Designing a minibinder for a Roadblock/LAMTOR2 domain-containing protein

The target is a Roadblock/LAMTOR2 domain-containing protein.

Target sequence: MADLNSSCAELVGNVNDALGAAVVDLSSGLLLAAHHTVPYFTQSYLDAVAAAAVDMFRGKTITTVEQLLANQRGTAVQNSIKEVQMSTEHTYHFMSVIPGKENCLLVLITGRKANLGMGWSSLRTALPNVASMCP

Starting binder sequence: DKITVTVRIEDFDDDDDSPELLRLFALAMAKDAVVVVLYESGNLSSEKIDRVLRHPEETFKGFKGISVTVENNGNTYTLKG

Predicted starting complex, target first:
């Protein structure tokens, strides 16, 4: 039936030039789900993308900046990053914190032939279903 | 630019925030982007990846064509290598 892996597969199937999708637990760094269409997406690569994503959203540098802002303002600042779009020479990465599940992140990876707007639209359309299955 | 990162954030206020804090934020994003590129290229030496993670300013200055934009409430800050 529906599960996080099938949601990743559906997202990949909905996006032109999609290479893979994953759900990342930001508190542990572990992949909760993943799907990819290319044999060269090794587990090592997926783990590295997940680790980089955790560091982007929750790493020591961002939390240090958030603490400095909190001290300056006198109010809490945490989990401030909501979305990241990254483009490399070969890929687009679309990353969004899952609404209502602050420690879950949905990641879509595409080649450069993908349409950026359609990638975000498809990812955001997937968010409610993914959210229902995240811890 | 060969690598771009756009980050959407909440809870930053340009009126109260120092540019140095935004620069540190952008450097953090840049180092993670370079690590992903190293994995994509097959440059998987743990020592090289560890150096990138430990030396973000050197990495950013040494990796041509990287740009990080941080967006908050329609305001933007961009750091380029």
């Amino acid at each position: 039936m529906a599960d996080l892996n099938s949601s990743c597969a559906e997202l990949v199937g909905n996006v032109n030039d999609a290479l893979g999708a994953a759900v990342v637990d930001l508190s542990s760094g572990l992949l909760l789900a993943a799907h990819h269409t290319v044999p060269y997406f090794t587990q090592s690569y997926l783990d590295a993308v997940a680790a980089a994503a955790v560091d982007m959203f929750r790493g020591k540098t961002i939390t240090t900046v958030e603490q400095l802002l909190a001290n300056q303002r006198g109010t809490a600042v945490q989990n401030s990053i909501k979305e990241v779009q990254m483009s490399t020479e070969h890929t687009y990465h679309f990353m969004s914190v899952i609404p209502g599940k602050e420690n879950c992140l949905l990641v879509l990876i595409t080649g450069r032939k993908a349409n950026l707007g359609m990638g975000w639209s498809s990812l955001r359309t997937a968010l409610p279903n993914v959210a229902s299955m995240c811890p | 630019d060969k690598i771009t990162v756009t980050v959407r954030i909440e809870d930053f206020d340009d009126d109260d925030d120092s540019p140095e804090l935004l620069r540190l934020f952008a450097l953090a994003m840049a180092k993670d982007a370079v690590v992903v590129v190293l994995y994509e290229s097959g440059n998987l030496s743990s020592e090289k990846i560890d150096r990138v993670l430990r030396h973000p300013e050197e990495t950013f200055k040494g990796f041509k064509g990287i740009s990080v934009t941080v967006e908050n409430n329609g305001n933007t800050y961009t750091l380029k290598g």

All structures and outcomes here were computed, and none was measured.

Design 1. Following S18D+Y39E, the binder's predicted affinity for the target increased over that of the starting design. Binder Ser18, in a loop, had made no lasting contact, whereas Asp18 formed a backbone-mediated hydrogen bond with target Gln72. On the binder's first helix, Glu39 rested against target Ala48 as Tyr39 had, so that contact needed no aromatic ring. Binder Leu21 and Leu24 also reached target Val65. Neither mutation could be credited alone, and both were carried into the running best.

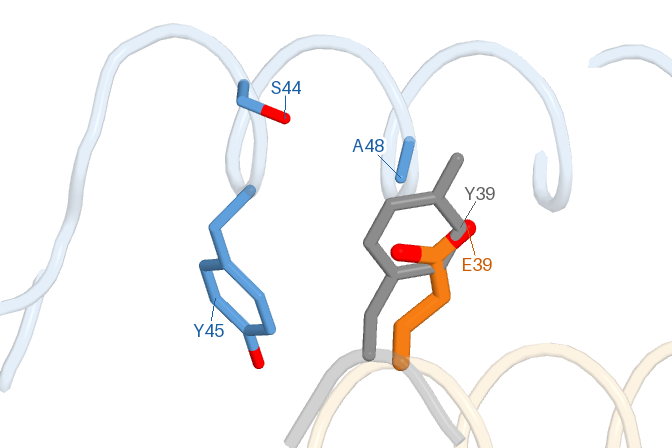
Binder Y39E beside target Ser44, Tyr45 and Ala48, with the old side chain gray, the new one orange and target residues blue. Throughout, dashed lines are the polar contacts of just the one model drawn; the discussion ignores those that don't recur across predictions.

Design 2. The computed binding call for I9F+D16T was a large loss. Ile9, on the binder's first strand, had lain against target Ile81, while loop residue Asp16 only grazed target Gln72. The variant could not be placed reliably on the target, so its contacts were unknown. A phenyl ring may have been too bulky at position 9.

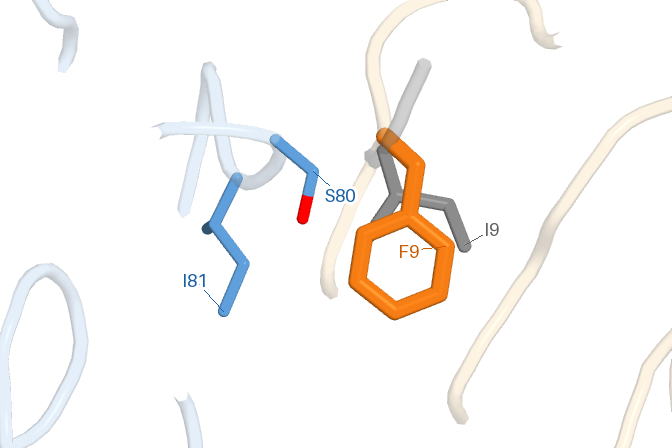
Binder I9F with target Ser80 and Ile81.

Design 3. As for I3L+F25M, the binder ended up binding far worse in the prediction, with no trustworthy model of the complex. Binder Ile3 had only brushed target Ser87, but Phe25, on the helix, had covered target Ile62, Val65 and Glu66. Methionine is hydrophobic too, yet lacks the ring's broad, rigid face, which made F25M the likelier cause.

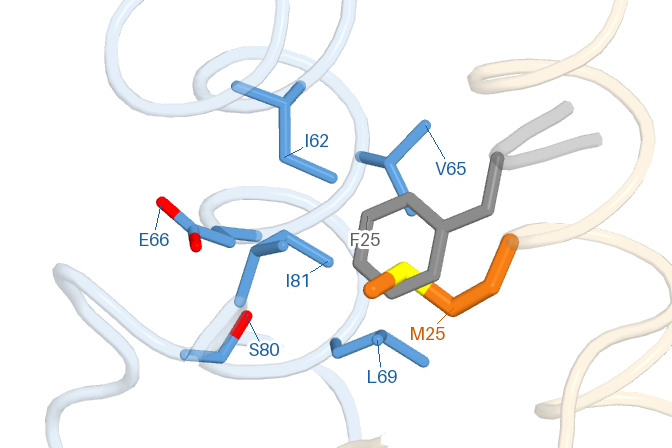
Binder F25M with target Ile62, Val65, Glu66, Leu69, Ser80 and Ile81.

Design 4. Computationally, the binder carrying A28V+D32N bound very unfavorably compared with the running best. Binder Ala28 had sat against target Thr61 and Ile62. One helical turn along, Asp32 had touched target Asp55 and Met56 and hydrogen-bonded to the Met56 backbone. Asparagine would remove the like-charge pairing with Asp55, but no dependable complex emerged. Valine's branch close to the backbone may have fitted poorly, or Asp32 may have mattered despite its charge.

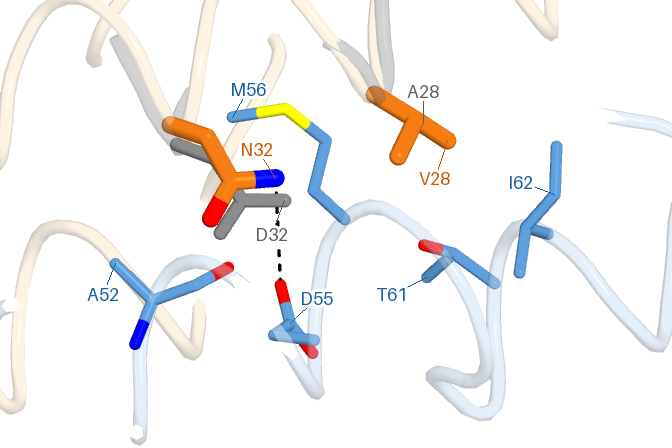
Binder A28V+D32N with target Ala52, Asp55, Met56, Thr61 and Ile62.

Design 5. The E10D+F25A change seemed, by prediction, to hurt badly, leaving the binder's position uncertain. Binder Glu10, just past the strand, had paired its backbone with target Ser80 and leaned on target Lys82. Aspartate shortened its reach, while Ala25 removed the ring that had covered target Ile62 and Val65. Together with design 3, this suggested that the hydrophobic patch needed filling.

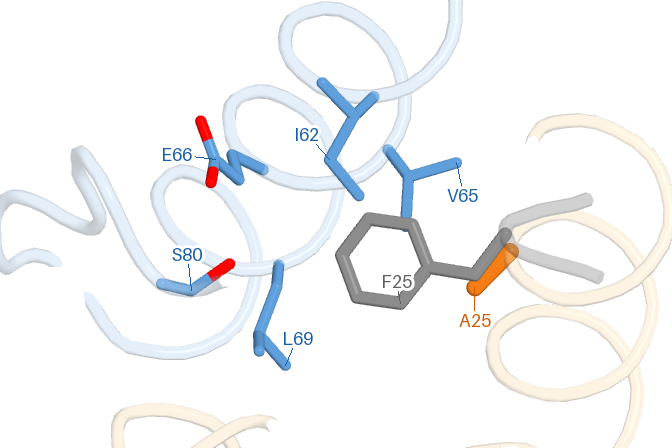
Binder F25A with target Ile62, Val65, Glu66, Leu69 and Ser80.

Design 6. Following E10P+A28Y, predicted affinity decreased sharply relative to the running best, and no credible binding arrangement was found. Proline has no backbone NH and restricts the chain, so it could have disturbed binder position 10's pairing with target Ser80. Tyr28 also put a large ring where a methyl group had met target Thr61 and Ile62. Either could have been enough.

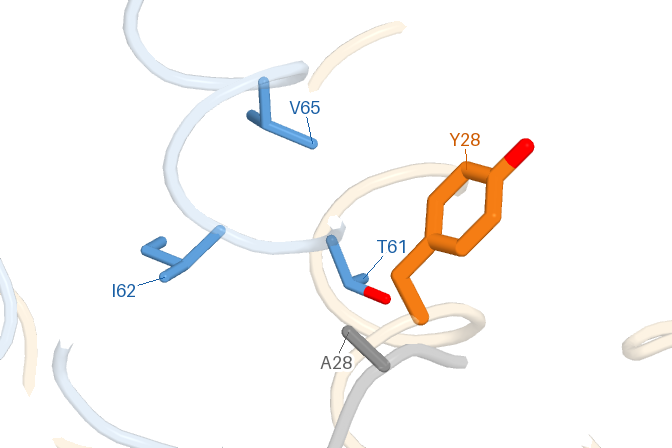
Binder A28Y with target Thr61, Ile62 and Val65.

Design 7. For R8K+L21E, the modelled binding call was a loss. Binder Lys8 kept the strand's backbone bonds to target Lys82 and Glu83, but lost arginine's salt bridge to Glu83. Binder Leu21 had nestled against target Val65, Leu68 and Leu69. Glu21 kept only Leu69 and gained a salt bridge to target Arg73, while the nearby binder loop lost contacts with both. The new ion pair apparently did not repay what was given up.

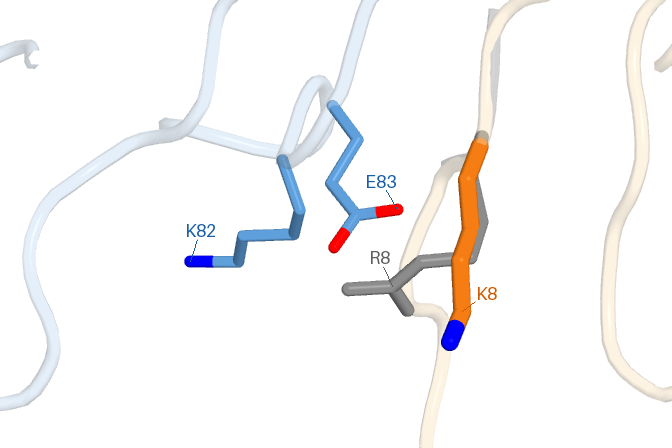
Binder R8K with target Lys82 and Glu83.

Design 8. With L27I+A28N, the binder ended up with better predicted binding. Binder position 27 made no persistent target contact as either residue. Asn28 gave up alanine's contact with target Ile62 but hydrogen-bonded to target Asp55 and Thr61. A compact amide can both donate and accept hydrogen bonds, which plausibly suited this polar spot, although L27I may have contributed indirectly. Binder Phe12 gained contacts with target Val65 and Ser80, while Asp18 lost its bond to target Gln72. Both mutations joined the running best.

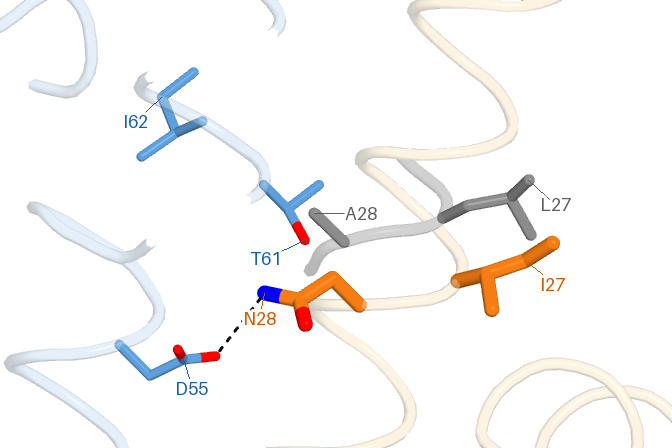
Binder L27I+A28N with target Asp55, Thr61 and Ile62.

Design 9. In the computation, the binder carrying N28K+V36L bound much less favorably than the running best and had no well-defined placement. Lysine might have been expected to attract target Asp55, but its long chain would struggle to reproduce binder Asn28's short-range hydrogen bonds. Further along the helix, Val36 had fitted against target Val49 and Met86, where leucine may have been too large.

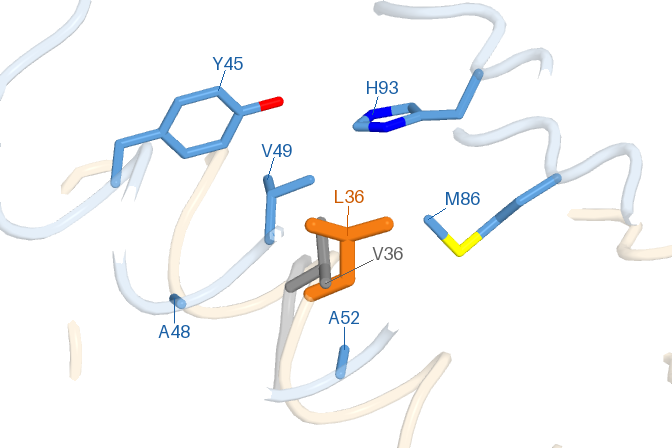
Binder V36L, laid onto the earlier design's pose, with target Tyr45, Ala48, Val49, Ala52, Met86 and His93.

Design 10. The I9Y+E39D change seemed to hurt predicted binding severely, and the complex could not be modelled with confidence. Tyr9 again brought a ring to the binder strand, where Ile9 met target Ser80 and Ile81. In the running best, binder Glu39 hydrogen-bonded to target Ser44 besides touching Ala48. Aspartate, one methylene shorter, may have fallen short of them.

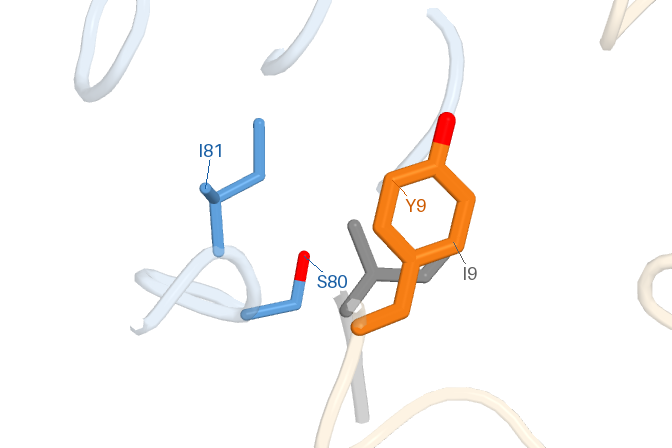
Binder I9Y with target Ser80 and Ile81.

Design 11. After A33F+E40D, computed affinity fell far below that of the running best, with no reliable structure to inspect. Binder Ala33 had lain against target Met86, probably leaving little room for phenylalanine. Binder Glu40 had hydrogen-bonded to target Tyr45, Thr88, Thr91 and His93. Such networks depend on precise distances, so even a shorter acid might fail to sustain them.

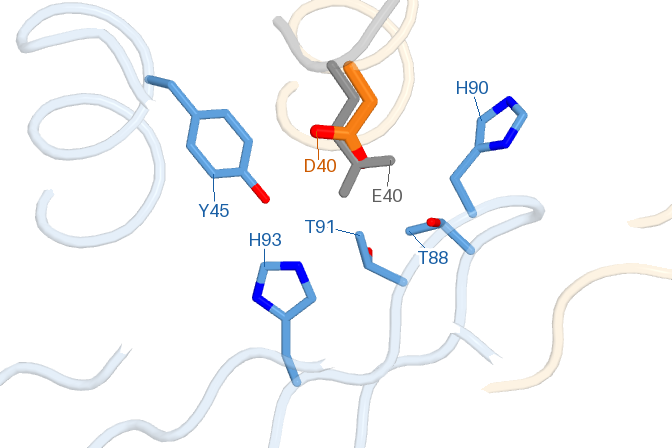
Binder E40D, laid onto the earlier design's pose, with target Tyr45, Thr88, His90, Thr91 and His93.

Design 12. The predicted binding call for R8Q+E40I was a heavy loss, and the binder's placement was unresolved. Neutral Gln8 could not replace binder Arg8's salt bridge to target Glu83. Ile40 offered no hydrogen-bonding groups to the target hydroxyls and histidine that had surrounded Glu40. Both removed polar interactions, so the blame could not be apportioned.

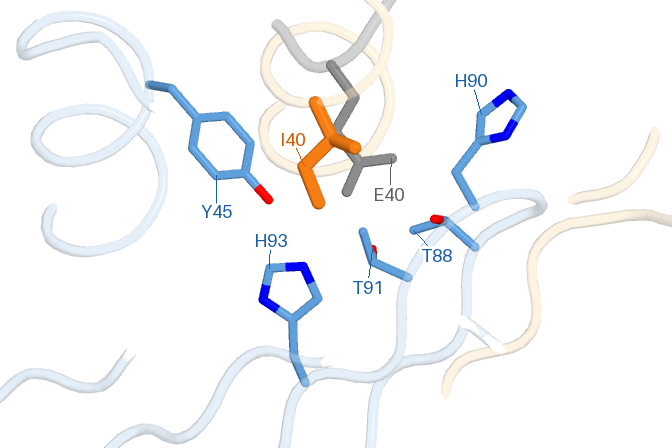
Binder E40I, laid onto the earlier design's pose, with target Tyr45, Thr88, His90, Thr91 and His93.

Design 13. As for I9L+E39D, the modelled binder ended up binding far worse, without a convincing fit to the target. Leucine matches isoleucine in size but branches further out, and tends to favor strands less, which might have mattered beside target Ser80 and Ile81. However, E39D was also present in design 10, so losing binder Glu39's reach to target Ser44 could have explained both results.

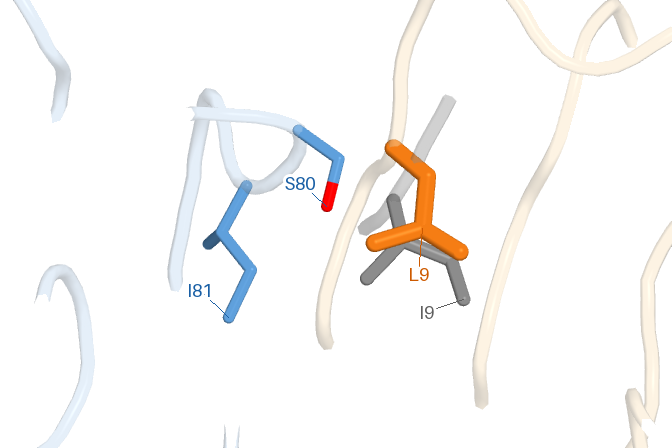
Binder I9L with target Ser80 and Ile81.

Design 14. Computationally, the binder carrying L21V+N28K compared very unfavorably with the running best and could not be positioned with any certainty. Valine shortened the binder side chain that had reached target Leu68, and it is also a poorer helix former. Lys28 again displaced the amide bonded to target Asp55 and Thr61. Its recurrence from design 9 cast suspicion on lysine without isolating its effect.

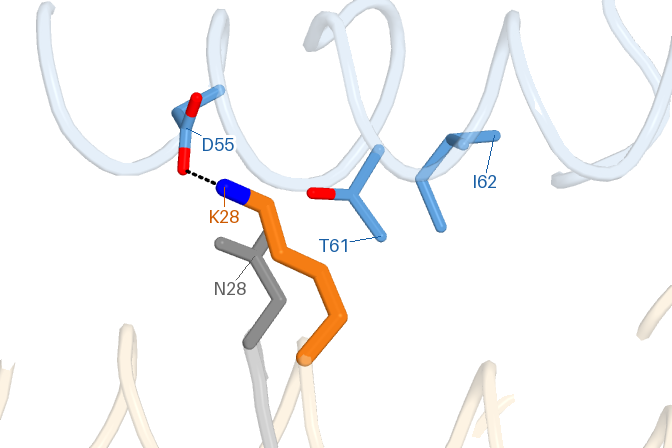
Binder N28K with target Asp55, Thr61 and Ile62.

Design 15. The T6I+D14L change seemed to help predicted binding. Binder Thr6 had met target Gln85 through backbone hydrogen bonding alone. Ile6 preserved that pairing and also laid its side chain against Gln85. Isoleucine retains threonine's strand-friendly branching while offering more nonpolar surface, a plausible source of the gain. Binder loop position 14 had no sustained target contact before or after, though an indirect effect remained possible. Both mutations entered the running best.

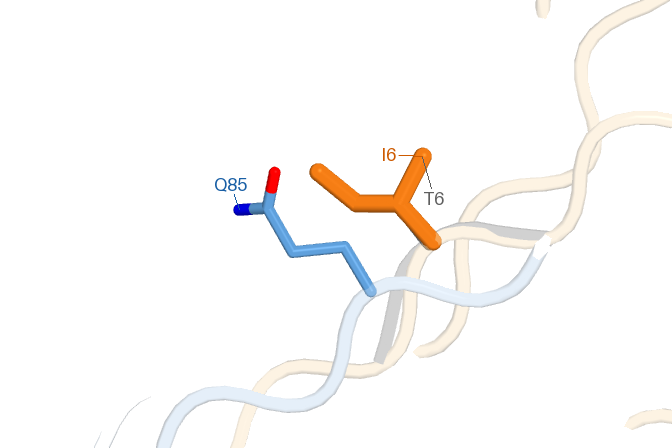
Binder T6I with target Gln85.

Design 16. Following D11L+D32N, predicted affinity decreased greatly against the running best, and the binder shifted on the target. Binder Leu11 touched target Leu69 but lost Asp11's backbone-mediated bond to target Arg73, and neighboring Phe12 left target Leu69 and Ser80. Binder Asn32 stayed on target Met56 but lost Ala52 and Asp55, while Asn28 lost its bond to target Asp55. As in design 4, removing an apparent charge clash brought no net benefit alongside the other mutation.

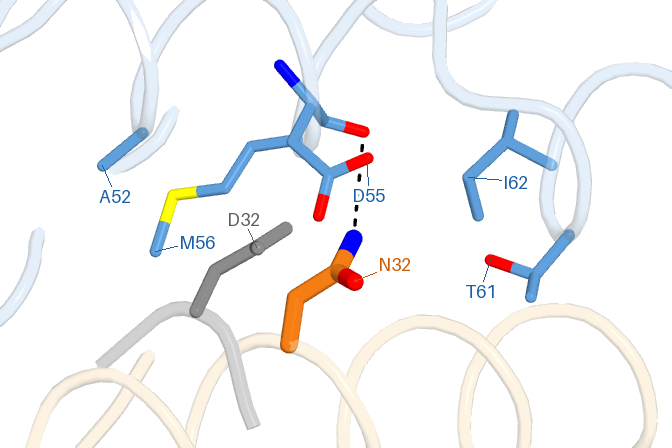
Binder D32N with target Ala52, Asp55, Met56, Thr61 and Ile62.

Design 17. For I6K+R8Y, the computed binding call was a large loss. The binder strand kept its backbone bonds at both positions, but Lys6 lost the side-chain contact with target Gln85. Tyr8 lay against target Lys82 and Glu83 and removed a like-charge approach to target Arg124, at the cost of the Glu83 salt bridge. Binder Asn28 also lost its hydrogen bonds to target Asp55 and Thr61. Backbone pairing alone was apparently insufficient.

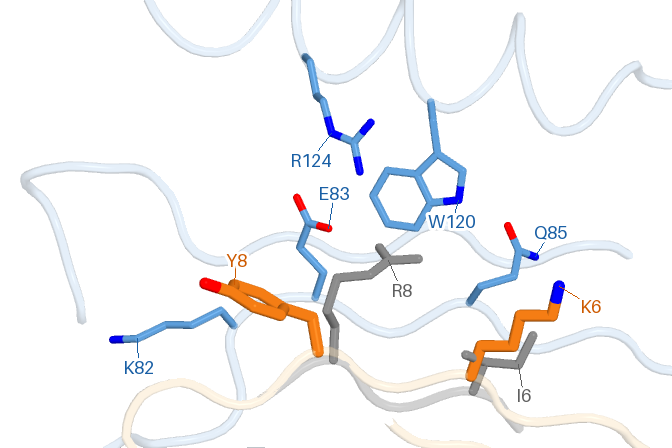
Binder I6K+R8Y with target Lys82, Glu83, Gln85, Trp120 and Arg124.

Design 18. With I6S+L21V, the binder ended up binding much worse in the model. Binder Ser6 retained only the backbone pairing with target Gln85, and Val21 touched target Val65 in place of Leu68 and Leu69. Both smaller side chains probably buried less surface, although these modest contact changes did not fully explain the size of the drop.

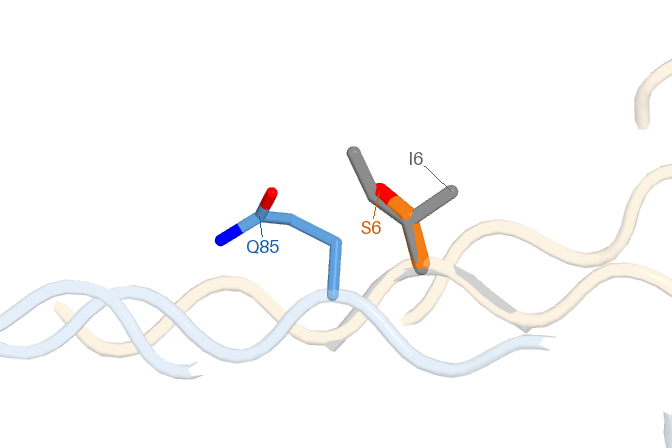
Binder I6S with target Gln85.

Design 19. In the calculation, the binder carrying I6T+V7H bound far less favorably than the running best, and its placement was unreliable. Threonine had been tolerated at binder position 6 in earlier designs, which pointed toward V7H. Binder Val7 had been tucked against target Ile81 and Val84, a hydrophobic setting probably ill-suited to a larger, polar ring.

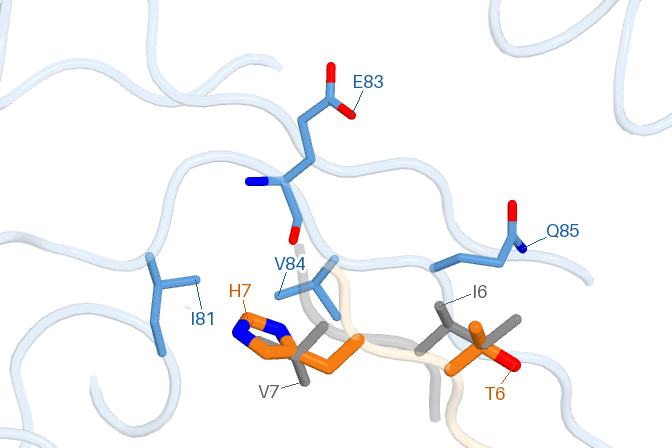
Binder I6T+V7H with target Ile81, Glu83, Val84 and Gln85.

The best overall was design 15, carrying T6I+D14L+S18D+L27I+A28N+Y39E. It had a confidently modelled interface and was predicted to bind far better than the starting design.

Final binder sequence: DKITVIVRIEDFDLDDDDPELLRLFAINMAKDAVVVVLEESGNLSSEKIDRVLRHPEETFKGFKGISVTVENNGNTYTLKG

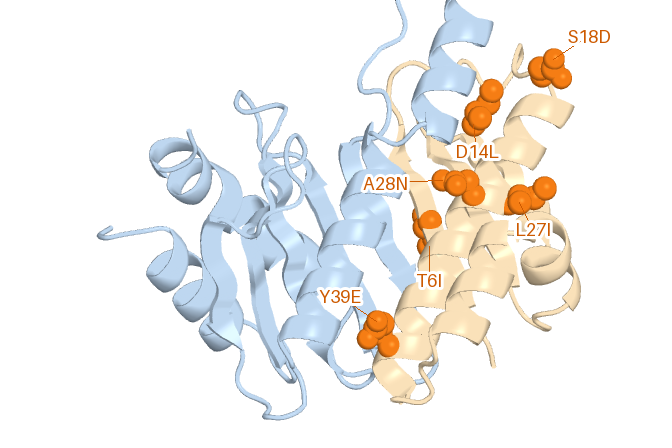
The whole final complex, with the target pale blue, the binder pale orange and side chains that differ from the start as orange spheres.

Because mutations came in pairs, the preferences at single positions remained inferences. The predictions favored a binder strand whose backbone paired along target Ser80 to Ser87. On that strand they favored branched hydrophobic residues, with Ile6 against target Gln85 and Val7 and Ile9 around target Ile81, together with Arg8 bridging to target Glu83. In the following loop, binder Asp11 and Asp17 engaged target Arg73, and Phe12 covered target Val65 and Leu69.

On the binder helix, the predictions favored substantial hydrophobic side chains at Leu21 and Phe25, facing target Leu68, Leu69 and Ile62, and small ones at Ala33 and Val36, beside target Met86. They favored polar residues of the proper length elsewhere: Asn28 for target Asp55 and Thr61, Asp32 beside target Met56, Glu39 for target Ser44, and Glu40 for target Tyr45, Thr88 and Thr91.

The predictions disfavored designs that put rings at binder positions 7, 9, 28 or 33, trimmed Leu21 or Phe25, shortened Glu39 or Glu40, or replaced Arg8 or Asp32. Even swaps that looked conservative appeared among the largest predicted losses, so length and shape seemed to matter as much as charge or hydrophobicity.